Mutating a nanobody against RuvC

The nanobody in this study covers a mostly helical surface of RuvC, the bacterial crossover junction endodeoxyribonuclease that cuts Holliday junctions. The surface includes a loop bearing a phenylalanine, a nonpolar patch of leucine and methionine, and a helix near the C-terminus rich in tyrosines and polar residues.

The target sequence is: MVILGIDPGVATTGYGVIKFSESGESCIFVYGIISSSARERFSKRLLKIYQELKKIIKKYKPDLLAIENIYFAKNAKTAINVGKAIGVILLLGEEKKIPFLELTPLQVKQSLTGFGRADKAQVQNMVKRLLGLSKIPKPDDAADALAMALTAHQYNKTYEKNKACSS

The starting nanobody is: EVQLLESGGGLVQPGGSLRLSCAASGFTERIIADYWVRQAPGKGPEWVSTILPYYRATYYADSVKGRFTISRDNSKNTLYLQMNSLRAEDTAVYYCAKNTVNRGYQLSTYRGQGTLVTVSS

Predicted starting complex, target first:
């Protein structure tokens, strides 16, 4: 199973693609960021996100998109602009017929550390350990995207298990 | 009815050992994380250790690594914390906790009532 994790943002969108084997092993295909300048037109910045993620989807053919959702943003302008980036990503996912799972930062923390008050470093350490890495992935937005993919896989596999127990 | 019941706390000398137990009952949702949190008097909660059942992975706070071991016995539906080489700073109320997920991907957190561990000479 291949999962594309996405930490959406206009200036910086984090991404990470993980292959999960049936034996439970995981392999990172790619991770990084998509960045754009505030000097560019906003619509052109959204197009860059769309185009770059479309290339990643074409190359790695993910089975699931794991996307951060912003339900409790303090800054209304930032929330609106990130929401527009999320909308572009969801449209792309629908266009490519890839199901998605929306996750909050709290869900990721609780799913990978147990403790909802875990700090960013604790979450990133769990990403490093679960993926067998020698160093915490950089930049932070890419590490957060990998955390999205790990959380989505844990949720999806748990449901598959219980689905097999029904009739 | 969901219940978590901790036991095994008590008074122990520095350098001693205790084994905490957390018996679970009434869970109908899928458990995605089992963990221990402790709270010293006048302080906020501190994460101690986690086991992720799906990934079969165990993790520890730096303050307890090498001294504490988290484990599960699925046949008894019980979570354990083996605490060795105890120090005065380990004095706290220890809570077991579980996070579950439902079919709608909604996460719930459950925490027991706690068991007191006192490390004193």
């Amino acid at each position: 199973m291949v999962i594309l994790g996405i930490d959406p943002g206009v200036a910086t969108t984090g991404y990470g693609v993980i292959k999960f084997s049936e034996s439970g092993e995981s392999c990172i295909f790619v991770y990084g960021i998509i960045s754009s300048s505030a000097r560019e037109r906003f619509s052109k910045r959204l197009l860059k996100i769309y185009q770059e993620l479309k290339k990643i989807i074409k190359k790695y053919k993910p089975d699931l998109l794991a996307i951060e959702n912003i339900y409790f943003a303090k800054n209304a302008k930032t929330a609106i602009n990130v929401g527009k980036a999320i909308g572009v990503i969801l449209l792309l996912g629908e266009e490519k017929k890839i199901p998605f799972l929306e996750l909050t930062p709290l869900q990721v923390k609780q799913s990978l550390t147990g403790f909802g008050r875990a700090d960013k470093a604790q979450v990133q350490n769990m990403v490093k350990r679960l993926l067998g890495l020698s160093k915490i992935p950089k930049p932070d937005d890419a590490a957060d995207a990998l955390a999205m993919a790990l959380t989505a896989h844990q949720y999806n596999k748990t449901y598959e298990k219980n689905k097999a127990c029904s009739s | 009815e969901v219940q978590l019941l901790e036991s095994g706390g008590g008074l122990v000398q520095p350098g001693g050992s205790l084994r905490l137990s957390c018996a679970a009952s009434g869970f109908t949702e899928r458990i995605i994380a089992d963990y221990w949190v402790r709270q010293a008097p006048g302080k906020g909660p501190e994460w101690v250790s986690t086991i992720l059942p799906y990934y079969r992975a165990t993790y520890y706070a730096d303050s307890v690594k090498g001294r504490f071991t988290i484990s599960r016995d699925n046949s008894k539906n019980t979570l354990y914390l083996q605490m060795n080489s105890l120090r005065a700073e380990d004095t706290a109320v220890y809570y077991c906790a579980k996070n579950t997920v439902n079919r709608g991907y909604q996460l719930s957190t459950y925490r027991g009532q706690g068991t007191l561990v006192t490390v004193s000479s």

All structures and outcomes here are computed predictions, untested by experiment. Residues are numbered sequentially along each chain, not by an antibody scheme. Each candidate mutates the current lead, the best binder so far, and is compared with it.

The first candidate carries L52V in CDR2, where Leu52 rests against target Leu112. The short version for L52V: much worse predicted binding. No reliable binding pose emerges, perhaps because valine is too short to reach the nonpolar patch. The starting design remains the current lead.

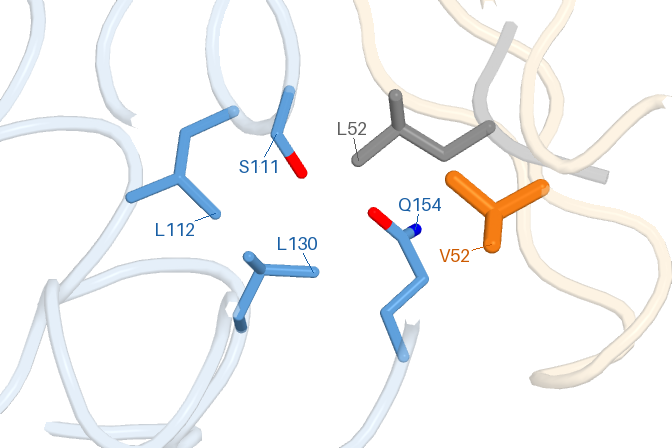
L52V, with the old side chain in gray, the new one in orange, and target Ser111, Leu112, Leu130 and Gln154 in blue. Each close-up shows one of several predicted models, with close polar atoms joined by dashes; the text goes by what most predictions agree on, which may be fewer bonds.

Next comes T58F/Y105S. Thr58 in CDR2 has no lasting contact, while Tyr105 in CDR3 lies against target Leu101, Tyr155 and Tyr159. Provided T58F/Y105S is present, the binder's hold is predicted to tighten. Binder Phe58 forms a backbone hydrogen bond to target Arg129, and binder Ser105 forms one to target Gln107 while still touching Tyr155. These bonds may outweigh the lost aromatic packing, though neither mutation can be credited alone. This becomes the current lead.

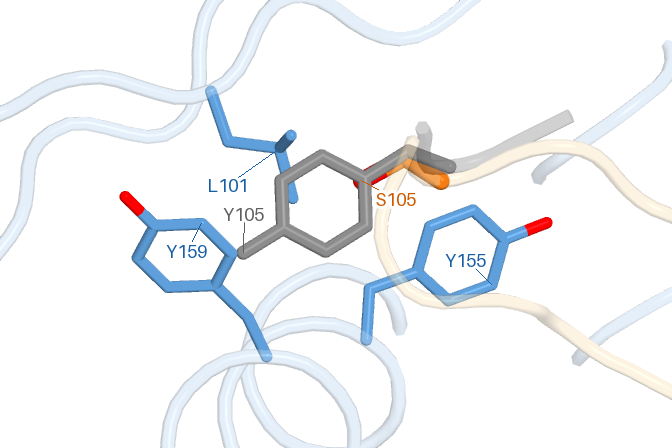
Y105S beside target Leu101, Tyr155 and Tyr159.

V101P changes a CDR3 valine that touches target Tyr155. For binding, V101P is expected to be detrimental. Proline makes no lasting contact, and although binder Leu107 now reaches target Tyr155, that apparently does not compensate. The valine stays.

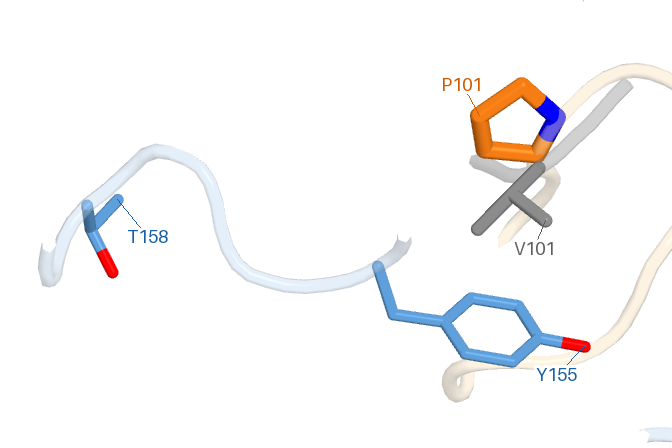
V101P near target Tyr155 and Thr158.

R30Y/S105I alters Arg30 in CDR1, which leans on target Lys157, and binder Ser105, the partner of target Gln107 and Tyr155. According to the structural model, the pair greatly decreases binding. The complex is too uncertain to read contacts from, so either mutation could be responsible. Neither is kept.

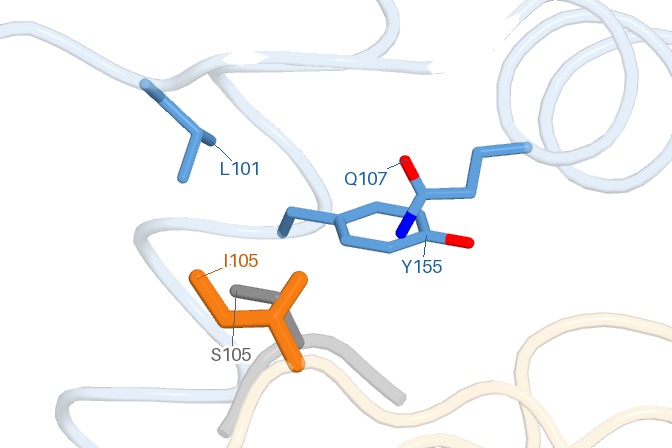
S105I with target Leu101, Gln107 and Tyr155.

Y54V/N99G spans two loops. Tyr54 in CDR2 hydrogen-bonds to target His153 and touches Lys157, while Asn99 in CDR3 hydrogen-bonds to the backbone of target Gln110 and Gly114. In short, binding is expected to be worse. Binder Val54 meets target Gln154 and binder Tyr55 picks up target His153, but the glycine holds nothing steadily. Losing the asparagine's bonds is a plausible cause, which this pair alone cannot establish. The current lead stands.

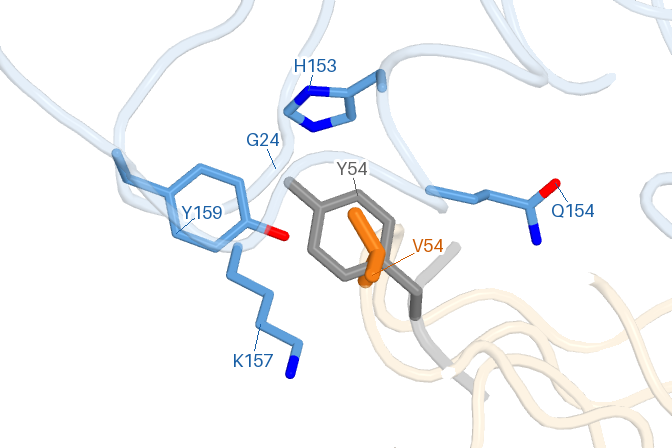
Y54V near target His153, Gln154 and Lys157.

V101Q replaces the valine next to target Tyr155 with a longer, polar residue. With V101Q present, the binder's hold is predicted to loosen sharply. No dependable pose results, and the mutation is dropped. Taken with the proline result, this suggests a preference for a compact nonpolar side chain on an ordinary backbone.

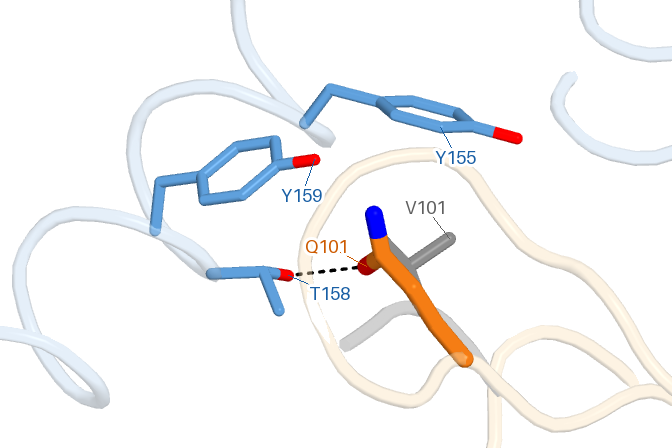
V101Q beside target Tyr155, Thr158 and Tyr159.

Y55T changes a CDR2 tyrosine that nestles among target Leu130, Leu150 and Gln154 and hydrogen-bonds to the Leu150 backbone. For predicted binding, Y55T is highly detrimental. The binder cannot be placed with confidence, probably because threonine can neither fill the ring's space nor carry its hydroxyl as far. The tyrosine stays.

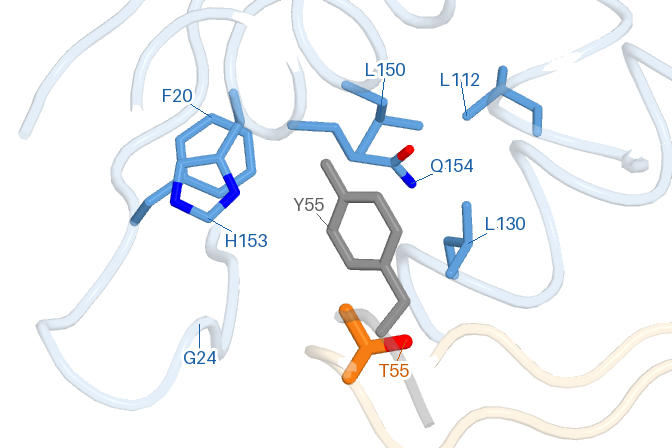
Y55T among target Phe20, Leu130, Leu150, His153 and Gln154.

N99T puts another small polar residue in place of the asparagine bonded to target Gln110 and Gly114. In the model, N99T decreases binding greatly. The pose is uncertain and the mutation is discarded. An asparagine amide can bridge backbone groups in a way that threonine's shorter side chain probably cannot.

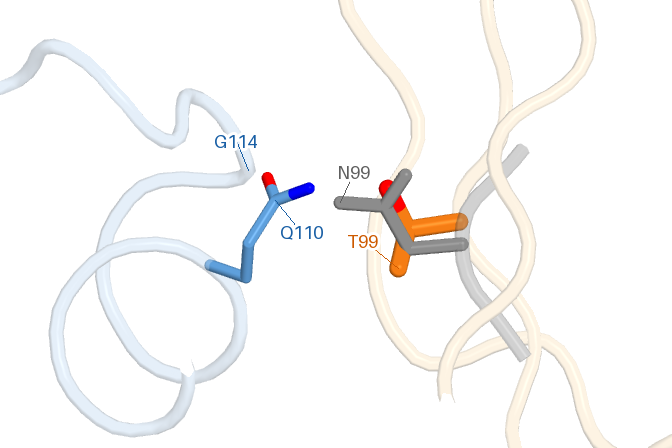
N99T with target Gln110 and Gly114.

L52S/N99H changes that same asparagine along with binder Leu52, which in the current lead touches target Leu112 and Met126. The short version: binding is predicted to be far weaker. There is no trustworthy pose. Serine gives up nonpolar surface and histidine alters the hydrogen-bond geometry, so both could contribute, and neither is carried forward.

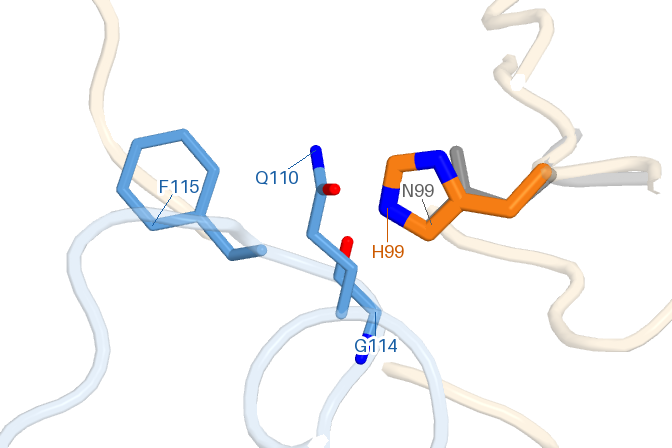
N99H, laid onto the earlier design's pose, near target Gln110, Gly114 and Phe115.

Y54V now appears alone, removing the ring that contacts target His153 and Lys157. Provided Y54V is present, the hold is expected to tighten. Binder Val54 settles against target Gln154, binder Ile32 gains a backbone hydrogen bond to that glutamine, and binder Tyr55 reaches target His153. The smaller residue may let its neighbors seat more closely. This also points to N99G as the liability in Y54V/N99G. Y54V joins the current lead.

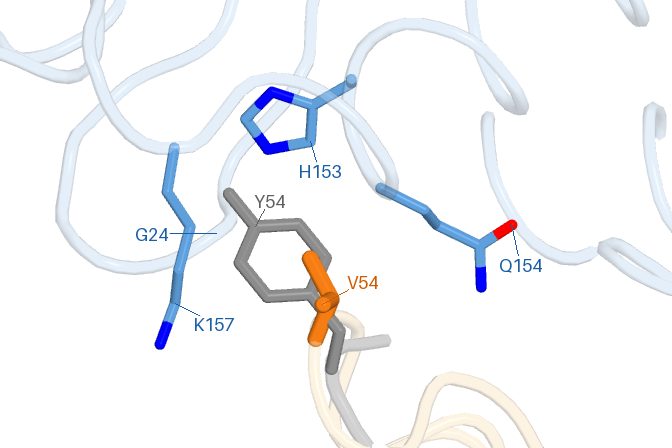
Y54V with target Gly24, His153, Gln154 and Lys157.

L52V returns in this new background, where binder Leu52 touches target Leu112 and Leu130. For binding, it is predicted to be strongly detrimental. Once more no reliable pose appears, suggesting that the need for leucine's reach persists despite the nearby changes. The leucine stays.

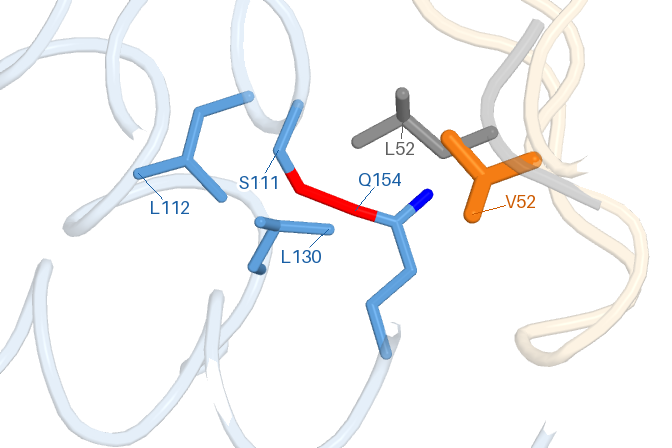
L52V beside target Ser111, Leu112, Leu130 and Gln154.

I32H/N99Q alters Ile32 in CDR1, which touches target Ser111 and bonds through its backbone to target Gln154, and lengthens the amide bonded to target Gln110 and Gly114. According to the model, binding falls steeply. The binder's placement is unresolved, and the pair is dropped. Glutamine may overshoot the asparagine's partners, but the histidine could equally be at fault.

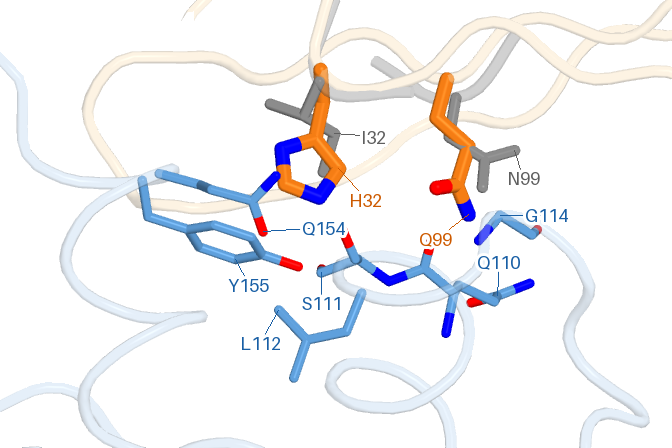
I32H/N99Q, laid onto the earlier design's pose, with target Gln110, Ser111, Gly114 and Gln154.

L52Y puts a larger residue where leucine meets target Leu112 and Leu130. In brief, computed binding is much worse. No convincing pose forms, and the current lead is unchanged. Since both valine and tyrosine fare badly, the patch seems to need leucine's particular size and shape.

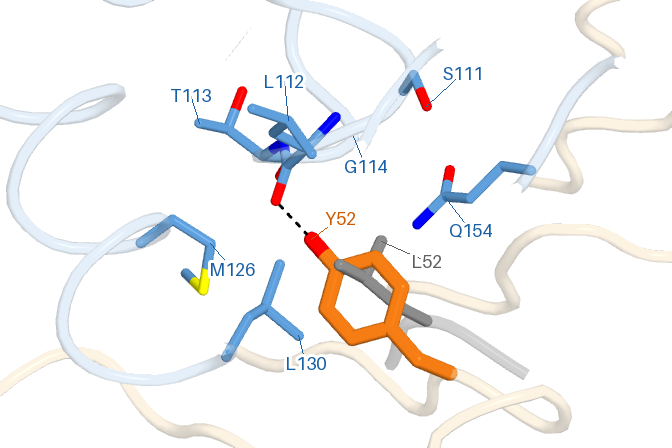
L52Y among target Leu112, Thr113, Met126 and Leu130.

R30W/A57W introduces two tryptophans. Binder Arg30 now hydrogen-bonds to the backbone of target Tyr155 and sits near the similarly charged Lys157, while Ala57 in CDR2 only grazes target Leu130. With both mutations present, the hold is predicted to loosen. Binder Trp30 bonds to target Thr158 and touches Lys161, and binder Trp57 covers target Arg129 and Leu130. Binder Tyr59 shifts from target Arg129 to Thr113, against which binder Thr50 loses its packing. That rearrangement may cost more than the new contacts return, and the pair is not kept.

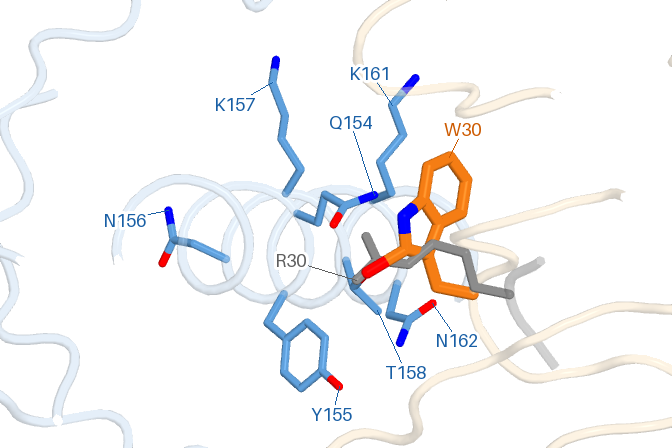
R30W near target Tyr155, Lys157, Thr158 and Lys161.

R30A/Y55I changes the same arginine together with binder Tyr55, now surrounded by target Phe20, Leu130, Leu150, His153 and Gln154. For modelled binding, the pair is severely detrimental. Binder Ala30 touches target Thr158, but binder Ile55 keeps only target Leu130 and Gln154, with no bond to Leu150. Binder Ile32 also loses its bond to target Gln154. Given Y55T, the missing tyrosine is the likelier cause. The current lead stands.

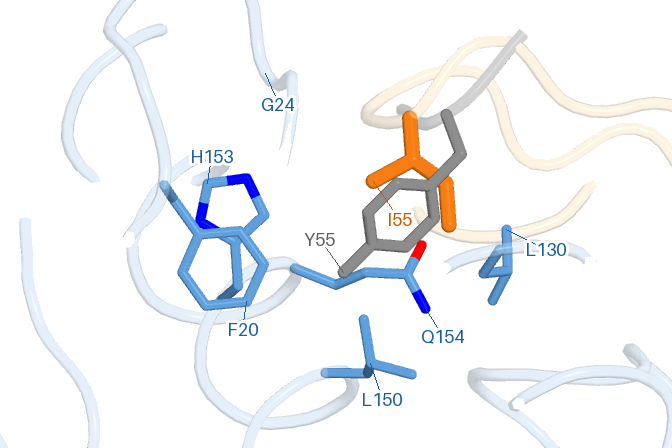
Y55I among target Phe20, Leu130, Leu150, His153 and Gln154.

R30P/Y59A replaces the arginine near target Tyr155 and Lys157, plus Tyr59 in CDR2, which lies across target Met126, Arg129 and Leu130. According to the structural model, R30P/Y59A increases binding. Binder Pro30 fits against target Thr158, Tyr159 and Asn162, while binder Ala59 keeps only target Met126. Binder Leu52 also reaches that methionine, and binder Val101 gains a backbone hydrogen bond to target Tyr159. Relief of charge repulsion and a closer fit along the helix may explain the gain, though the two mutations' shares are unknown. Both enter the current lead.

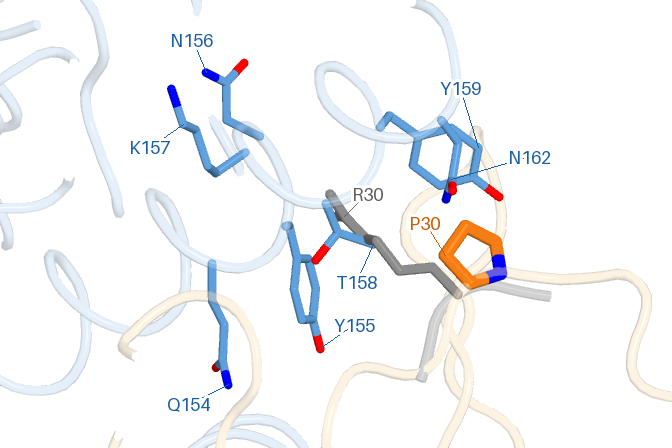
R30P beside target Lys157, Thr158, Tyr159 and Asn162.

P30R/P53I restores arginine where proline touches target Thr158, Tyr159 and Asn162, and replaces Pro53 in CDR2, which has no stable contact. The short version: much poorer binding is expected. Binder Arg30 touches only target Lys157, and binder Ile53 finds no steady partner. Binder Val54 loses target Lys157, and target Tyr159 loses its bond to binder Val101 and its packing with binder Arg103. The returning charge, a change in CDR2 shape, or both may be responsible. Both prolines stay.

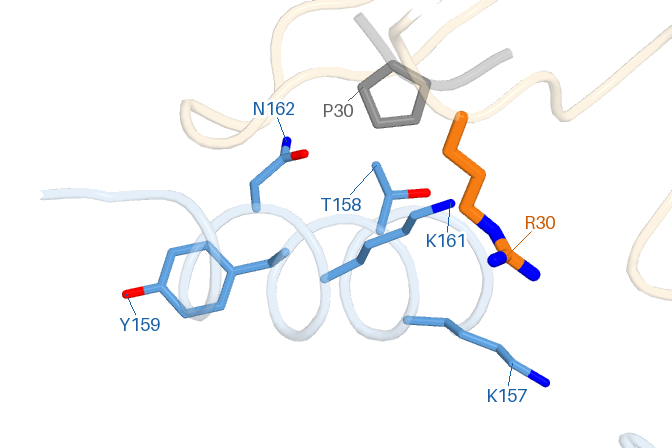
P30R near target Lys157, Thr158, Tyr159 and Asn162.

L52Y/L107H changes binder Leu52, against target Leu112, Met126 and Leu130, and Leu107 in CDR3, against target Gln110. With this pair present, the hold is expected to loosen drastically. No reliable pose remains, and the pair is dropped. L52Y alone did similar damage, so little can be inferred about the histidine.

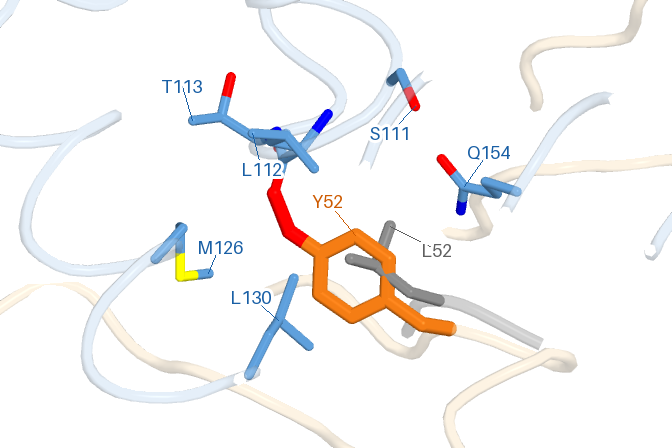
L52Y with target Leu112, Met126 and Leu130.

The best design overall carries R30P/Y54V/T58F/Y59A/Y105S. It is predicted to bind far better than the starting nanobody, and its interface is modelled with confidence.

Its sequence is: EVQLLESGGGLVQPGGSLRLSCAASGFTEPIIADYWVRQAPGKGPEWVSTILPVYRAFAYADSVKGRFTISRDNSKNTLYLQMNSLRAEDTAVYYCAKNTVNRGSQLSTYRGQGTLVTVSS

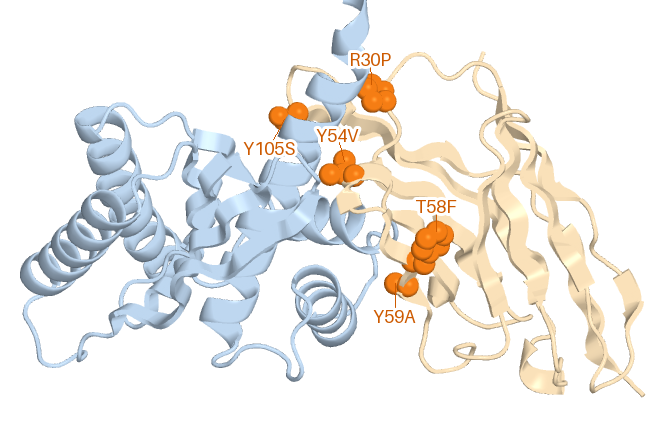
The whole final complex, with the target in pale blue, the binder in pale orange, and side chains that differ from the start as orange spheres.

The predictions favor a binder that keeps three anchors. Leu52 fits the target's nonpolar patch of Leu112, Met126 and Leu130. Binder Tyr55 supplies a ring for packing and a hydrogen bond to the backbone of target Leu150, and binder Asn99 offers a short amide to the backbone of target Gln110 and Gly114. A compact valine at binder position 101 suits target Tyr155. Binder Tyr35, Val37, Pro45 and Trp47 enclose target Phe115, although no candidate tests them.

Around those anchors, the predictions mostly favor smaller binder side chains: valine at 54 and, as tested in pairs, proline at 30 with alanine at 59, and serine at 105 with the larger phenylalanine at 58. Each of these steps brings a new backbone hydrogen bond. The predictions argue against resizing the anchors or placing proline or glutamine at 101 and, less certainly, against paired tryptophans at 30 and 57 or a positive charge beside target Lys157.